# Shaping a nanobody against a DUF5615 protein

A glutamate juts from a helix of the target, a DUF5615 domain-containing protein from Katanobacteria, with its charged tip beside a patch of greasy side chains. That patch was the site for a 112-residue nanobody, which a script altered by one or two swaps at a time. All structures and binding verdicts here were computed, and none was checked by experiment.

Target sequence, possibly one domain of the protein: MLKLLLDANISPETARFIRSLNINTKSLIEENLSGITDEEVVALAKKEKQVILTFDFDFGYIYQLKEQDKLGVVVLRIKDQTVESANSHLERFFNYIKQKKLNLSDTMAIIEEDKYRIHQKHK

Starting nanobody: EVQLVESGGGLVQAGGSLRLSCVASGITFSFVAAAWYRQPPGNERDWVATILGNTLLYADSVKGRFTVSRDNAKNTLYLQMNSLEPEDTATYYCWDHLNKIWGQGTLVTVSS

A model of the two together, with the target as the first chain:
Amino acid sequence: MLKLLLDANISPETARFIRSLNINTKSLIEENLSGITDEEVVALAKKEKQVILTFDFDFGYIYQLKEQDKLGVVVLRIKDQTVESANSHLERFFNYIKQKKLNLSDTMAIIEEDKYRIHQKHK
Amino acid sequence: EVQLVESGGGLVQAGGSLRLSCVASGITFSFVAAAWYRQPPGNERDWVATILGNTLLYADSVKGRFTVSRDNAKNTLYLQMNSLEPEDTATYYCWDHLNKIWGQGTLVTVSS
């Protein structure tokens, strides 16, 4: 079952929206953990078997590629980063993932304006 | 003002154990989000372990050998270090994420 950890650059409003889609979601902002380092975020996500959601492409790319253990990352790579825009892109993306029965647990997924780029590391 | 003071470092033989303490000075202090870092001689500071509420996180290099814990009644963060290796030689620092403060460090030397 999909579990998300929202990086500190994702609004708590988006966390509430994603939960309304029946997806287990934890937000670093809501947990008062906005100040922990990228290394700590990755370690937390691995321990709790969470997929990281972030606007930060460099974070997702660097850590997903270098991580020896399984790590799933979803990057929002969109121009309009308002809550409304992010929520719209995420709703469509999660519906797509559900319909295709894709497993994100060891995957780098990039949400772009018109498409998704999905890269599985350990296949 | 909040200050962090590490202690418990010293010289230990490989395979040995040490327990480091980091004591917060202040009337009311709780290590809710706190970490241990280490700086080997001539190298950059590396993350070792973190406590986030009830969640314990470890760098791969120390997992299974080191244990982070806290005693809120004593305003103290601990690092139990077992099966020490020469590569663990470093100055160890505690870090508090909430107050964004470092301790002064305590030196651990592991001899062969």

Numbering runs sequentially along each chain, with no antibody scheme applied. The glutamate was the target's E40, and it formed hydrogen bonds with the binder's T50 in CDR2 and H97 in CDR3. Elsewhere in CDR2, L52 rested on the target's loop residues L33 and I36, L57 on its helical A43, L44 and K47, and T55 on K47. From the binder's framework, W47 covered the target's E39, E40 and A43, while D60 sat near the like charges of the target's E67 and D69.

Each variant was built on the running best and compared with it. Every swap refers to the binder.

## 1. L52D

L52D made predicted binding far weaker. The leucine had nestled against the target's L33 and I36, and with aspartate there the nanobody found no reliable placement. Moving a charge from water onto a hydrocarbon surface is costly, which probably explains the loss.

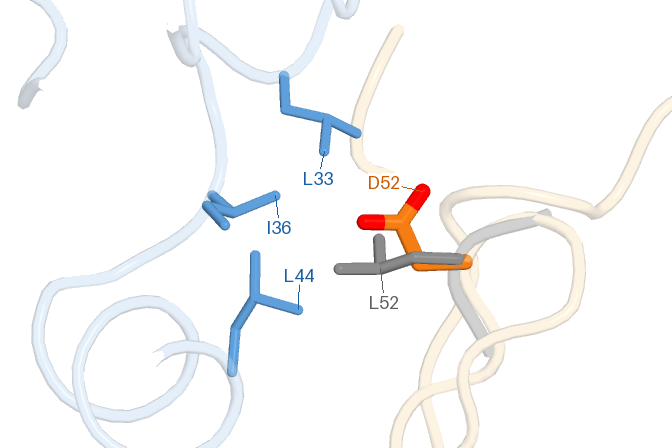
L52D laid onto the earlier pose near the target's L33, I36 and L44, with the old side chain gray, the new one orange and target residues blue. Throughout, dashed lines are the polar contacts of just the one model drawn; the text follows the consensus of the predictions, so the two can differ.

## 2. T50Q

With T50Q, computed binding went down sharply. Threonine had both touched the target's E40 and hydrogen-bonded to it, whereas the glutamine variant could not be positioned with confidence. Glutamine can donate hydrogen bonds too, but its longer reach may not suit this spacing.

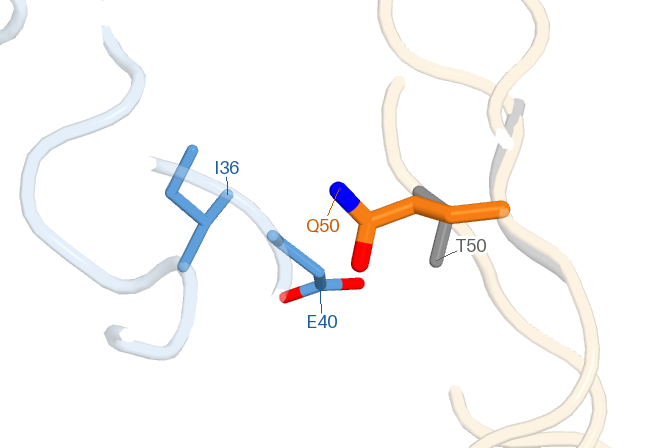
T50Q on the earlier pose, beside the target's I36 and E40.

## 3. L52W+T55L

L52W+T55L was a poorer predicted binder. The original residues had leaned on the target's L33, I36 and K47, and no dependable arrangement emerged for their replacements. Both swaps added bulk to CDR2, so crowding is plausible, though either could have been responsible.

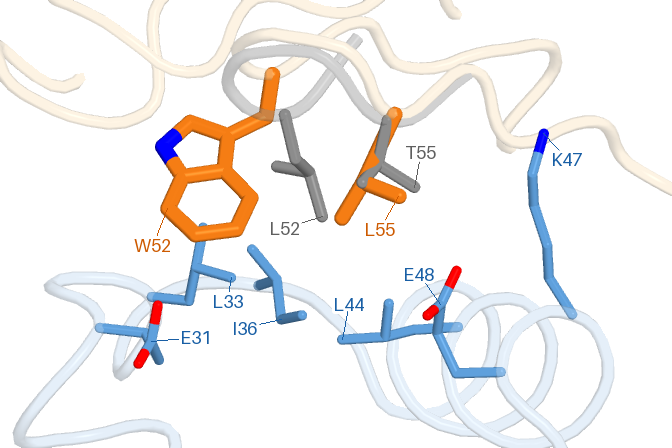
L52W+T55L with the target's E31, L33, I36, L44, K47 and E48.

## 4. L57G

Predicted affinity decreased steeply with L57G. Leucine had lain across A43, L44 and K47 on the target helix, and without it the docking became uncertain. Glycine has no side chain to cover that surface, and it may also have loosened the binder's backbone.

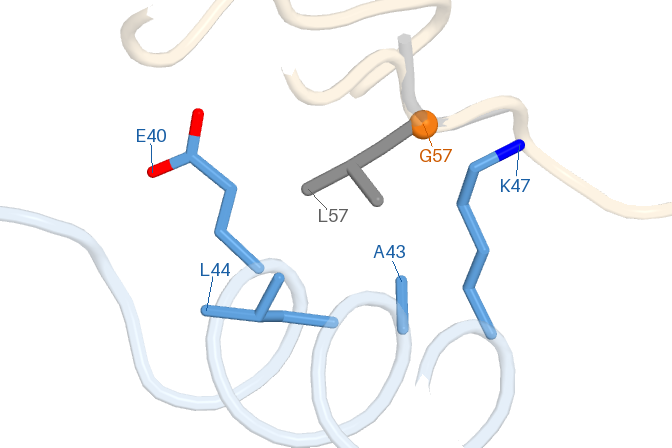
L57G overlaid on the earlier pose, facing the target's E40, A43, L44 and K47.

## 5. L56E

L56E improved predicted binding and became the running best. This CDR2 position only grazed the target's K47, both before and after. Glutamate may suit the nearby positive charge, or tolerate water better than leucine, but no new contact accounted for the gain.

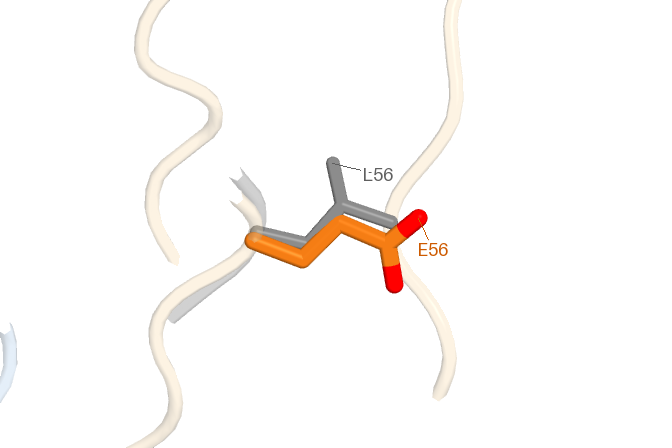
L56E, with no target residue close enough to draw.

## 6. V32H

V32H left predicted binding essentially unchanged, and it was not kept. The CDR1 valine had no consistent contact with the target, and histidine merely brushed the target's E31. So light a touch at the rim apparently added little.

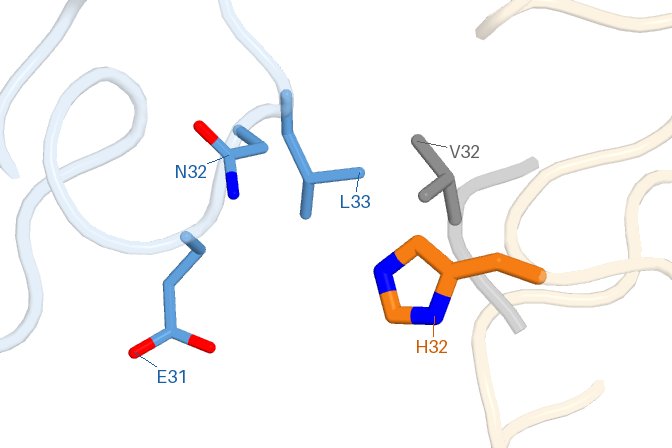
V32H near the target's E31, N32 and L33.

## 7. A33I+L52Y

Predicted affinity increased with A33I+L52Y, and both swaps were carried forward. In CDR1, isoleucine reached the target's L33, which alanine had not steadily touched. Tyrosine also lay against L33 but gave up leucine's contact with the target's I36, and the binder's L57 lost touch with the target's K47.

Enclosing the target's leucine between a branched chain and an aromatic ring may have outweighed those losses. Neither swap was tested alone, so the credit belongs to the pair.

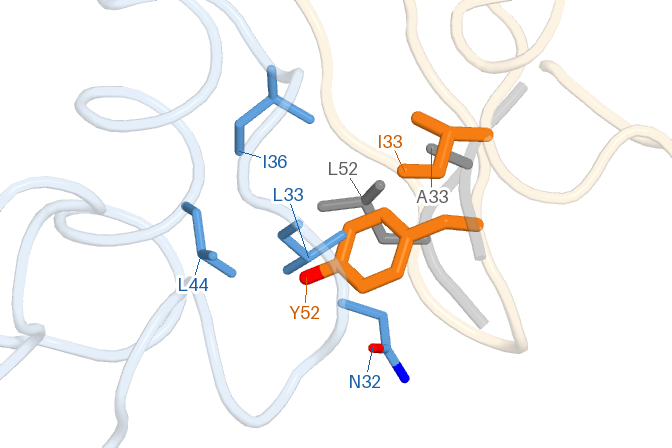
A33I+L52Y beside the target's N32, L33, I36 and L44.

## 8. T50D

T50D was a much poorer predicted binder. Threonine's hydrogen bond to the target's E40 gave way to a complex with no settled geometry. Aspartate is close to threonine in size, but it normally cannot donate that bond, and its negative charge would be expected to repel the glutamate.

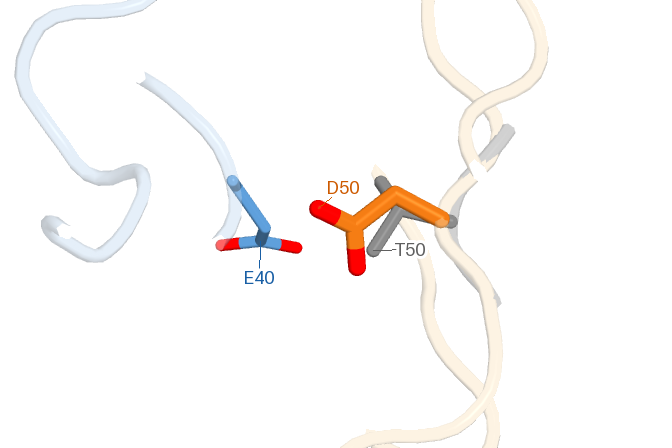
T50D set on the earlier pose, next to the target's E40.

## 9. T55V+L57H

Computed binding dropped a long way for T55V+L57H. In the running best, T55 touched the target's K47, and L57 now rested on its E40, A43 and L44. The variant had no trustworthy placement. A polar histidine ring may be a poor substitute for leucine here, although the loss of threonine's hydroxyl could also have mattered.

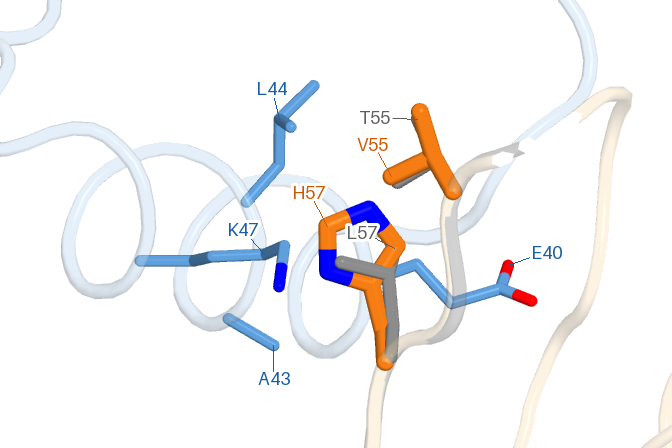
T55V+L57H laid onto the earlier pose, along the target's E40, A43, L44 and K47.

## 10. V32N+A34M

V32N+A34M gave stronger predicted binding and took over as the running best. Neither CDR1 position held a steady contact with the target, before or after, so the contacts offer no explanation. An indirect effect on the shape of the binder's loop is one possibility.

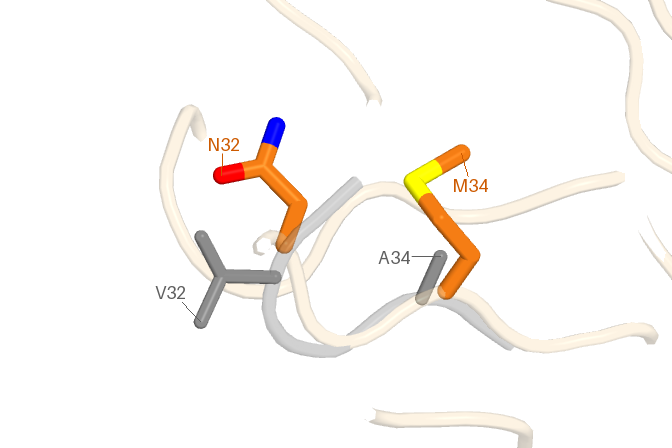
V32N+A34M, with no target residue near enough to show.

## 11. L57R+H97K

Predicted binding was greatly reduced by L57R+H97K. The pair replaced both the leucine lying on the target helix and the histidine bonded to the target's E40, and the nanobody's position became doubtful. Positive charges might seem natural partners for glutamate, but these long, flexible chains may not have reproduced the original fit. Their separate effects are unknown.

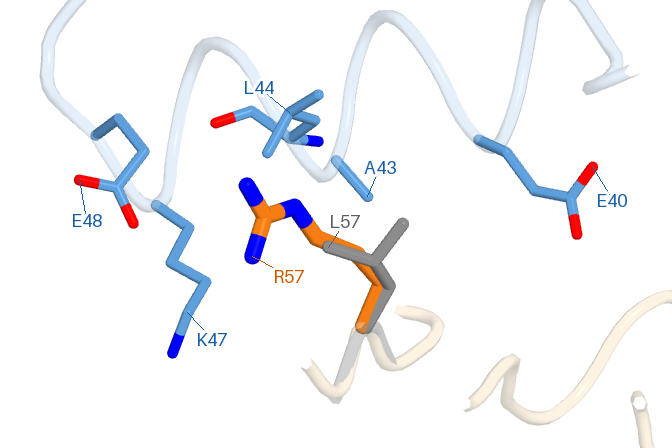
L57R on the earlier pose, with the target's E40, A43, L44, K47 and E48.

## 12. T50K

T50K sent computed binding far down. Lysine could in principle have replaced threonine's hydrogen bond to the target's E40 with a salt bridge, yet no convincing complex formed. With neutral, negative and positive replacements all faring badly, the position seemed to need threonine's compact shape and well-placed hydroxyl.

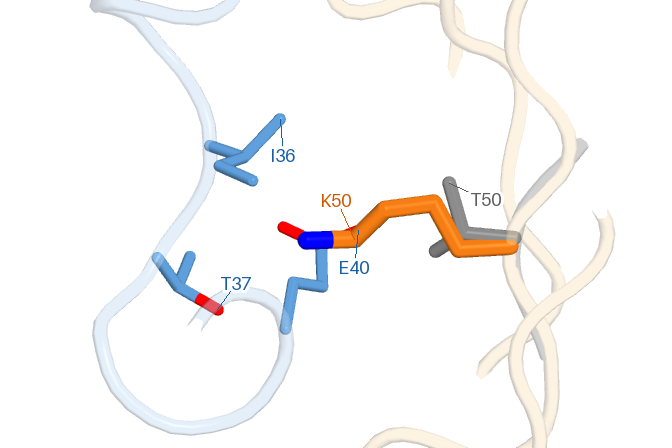
T50K overlaid on the earlier pose, near the target's I36, T37 and E40.

## 13. Y52S+L57Y

For Y52S+L57Y, predicted affinity decreased markedly. Serine removed the ring that had covered the target's L33, while tyrosine put a bulkier group where leucine had met the target's E40, A43 and L44. The resulting orientation was unreliable. Too little side chain at one spot, too much at the other, or both could explain it.

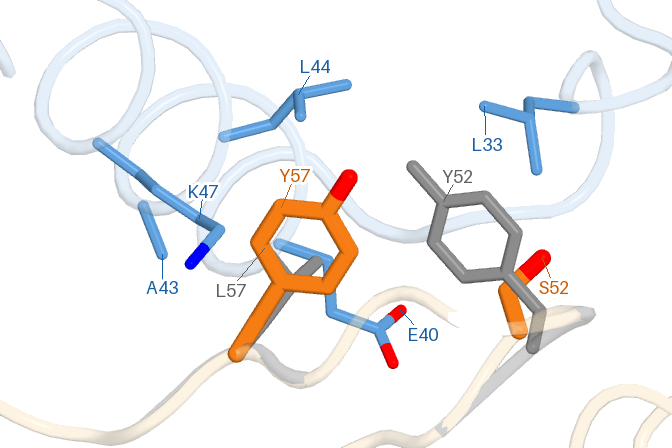
Y52S+L57Y placed on the earlier pose, with the target's L33, E40, A43, L44 and K47.

## 14. N32V

N32V made no appreciable difference to predicted binding, so the running best kept its asparagine. Neither side chain engaged the target steadily. Because this swap undid half of variant 10 at no clear cost, A34M was probably the source of that earlier gain.

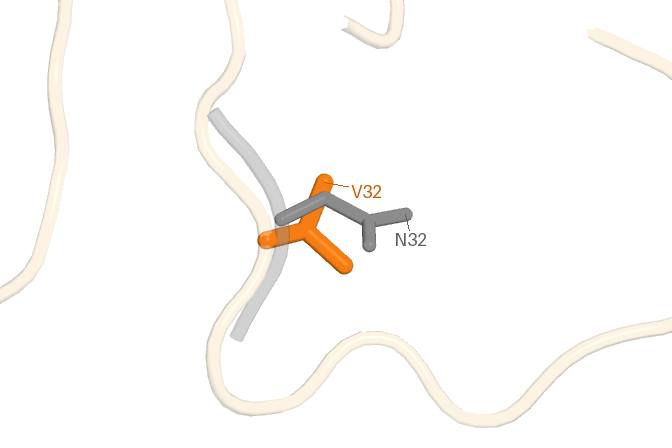
N32V, with no target residue within drawing range.

## 15. L98N

Computed binding went up with L98N, which joined the running best. This CDR3 position made no lasting target contact as either residue, leaving the cause unclear. It adjoins the binder's H97, so asparagine may have subtly changed how the loop presented that histidine.

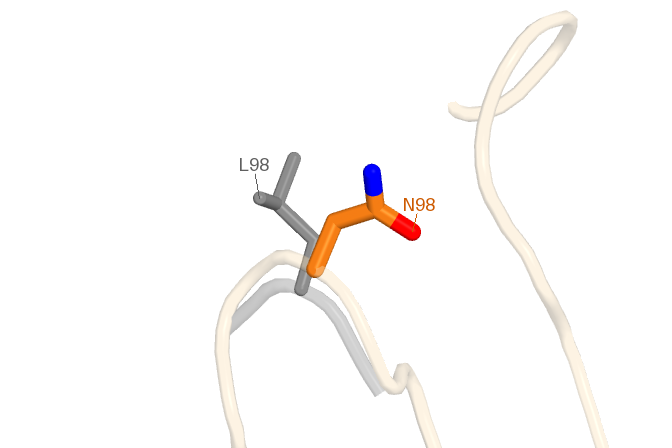
L98N, with no target residue nearby to display.

## 16. E56K+L57F

E56K+L57F had much weaker predicted binding. Glutamate had skimmed the target's K47 and leucine had sat on its E40, A43 and L44, but the new pair yielded no credible docking. Lysine brought a like charge toward K47, and phenylalanine, though hydrophobic, is broader and flatter than leucine. Either might have upset the fit.

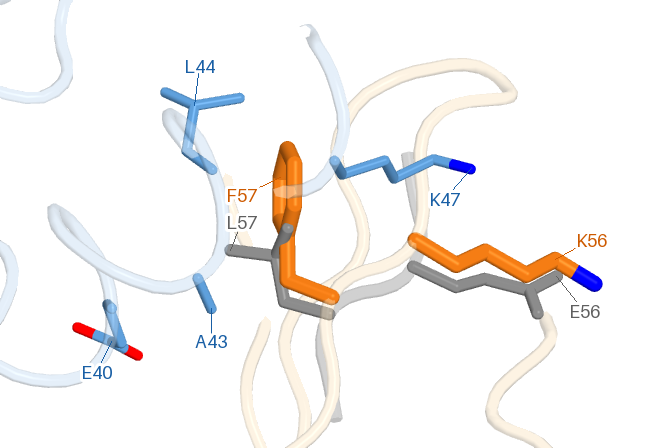
E56K+L57F beside the target's E40, A43, L44 and K47.

## 17. I33M+Y52F

With I33M+Y52F, predicted binding was heavily reduced. Methionine touched the target's L33 and I36, just as isoleucine did by this stage, and phenylalanine stayed on L33 as tyrosine had. Those unchanged partners do not explain the drop. Isoleucine's stiffer, branched shape or tyrosine's hydroxyl may have mattered, but the pair could not separate the two.

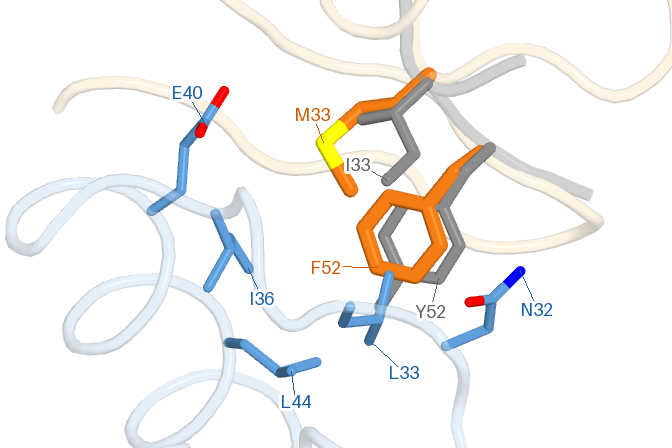
I33M+Y52F among the target's N32, L33, I36, E40 and L44.

## 18. L57G

L57G, tried again on the current running best, produced a far poorer predicted binder. Stripping away the side chain that covered the target's E40, A43 and L44 once more left the placement unresolved. The gains made elsewhere since variant 4 apparently could not stand in for this leucine.

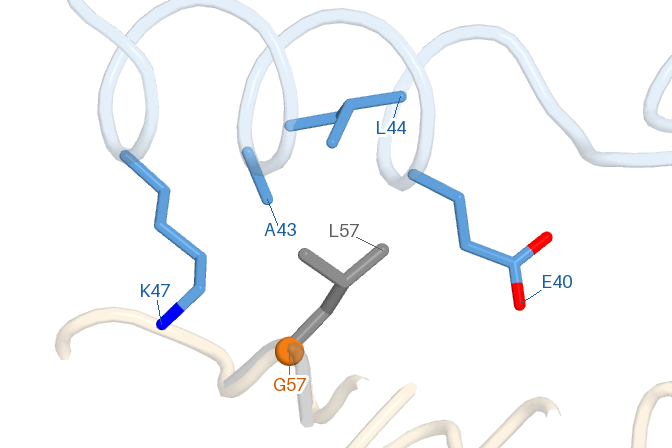
L57G superimposed on the earlier pose, opposite the target's E40, A43, L44 and K47.

## 19. H97Y

Predicted affinity fell substantially with H97Y. Like histidine, tyrosine touched the target's E40 and hydrogen-bonded to it, and it also reached the target's G35 and I36. The contacts alone therefore do not account for the decline. The longer side chain may have strained the fit, a reminder that touching more of a target need not help.

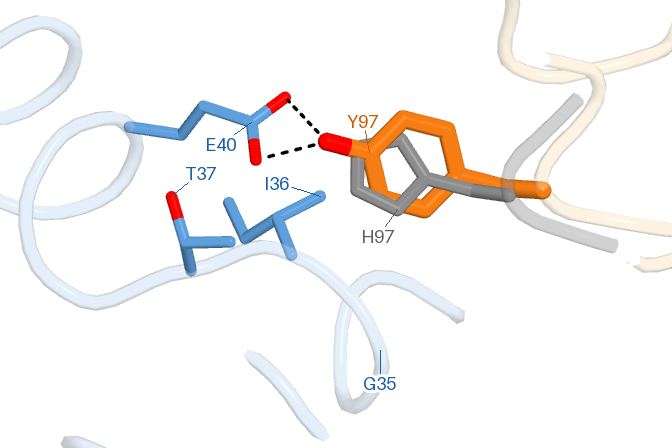
H97Y with the target's G35, I36, T37 and E40.

## The overall best

The best design was variant 15, carrying V32N+A33I+A34M+L52Y+L56E+L98N. It was a far better predicted binder than the starting nanobody, and its interface was modelled with confidence. The binder's D60 formed a salt bridge with the target's K46, although it remained near the target's acidic E67 and D69.

Final sequence: EVQLVESGGGLVQAGGSLRLSCVASGITFSFNIMAWYRQPPGNERDWVATIYGNTELYADSVKGRFTVSRDNAKNTLYLQMNSLEPEDTATYYCWDHNNKIWGQGTLVTVSS

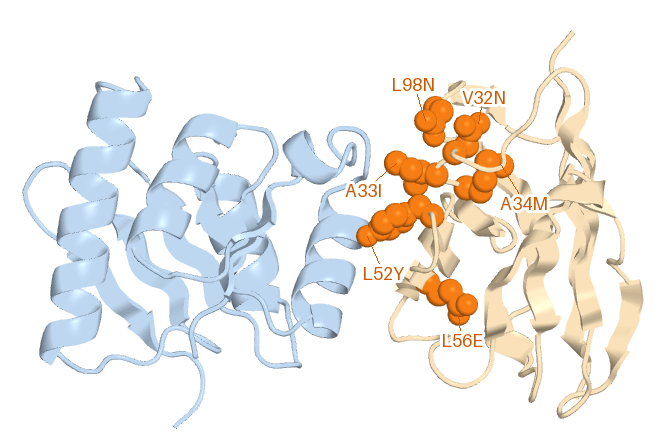
The whole final complex, with the target pale blue, the binder pale orange and side chains that differ from the start as orange spheres.

## What this target wants

The predictions favored compact hydrogen-bonding partners for the target's E40: threonine at binder position 50 and histidine at 97. On the neighboring A43 and L44 they favored leucine at binder position 57. Every variant that replaced it had much weaker predicted binding, though only glycine was tested alone.

Over the target's L33 and I36, the preferred cover was the binder's I33 together with Y52. The binder's W47 and T55 completed the interface along the helix, but W47 was never varied and T55 changed only in pairs. At the margins, the predictions favored glutamate at binder position 56, asparagine at 98 and probably methionine at 34, while position 32 accepted every residue tried.

They argued against charged or longer side chains at binder position 50, aspartate at 52, glycine at 57 and tyrosine at 97. Around the target's E40, a close fit appeared to count for more than an opposite charge or a larger footprint.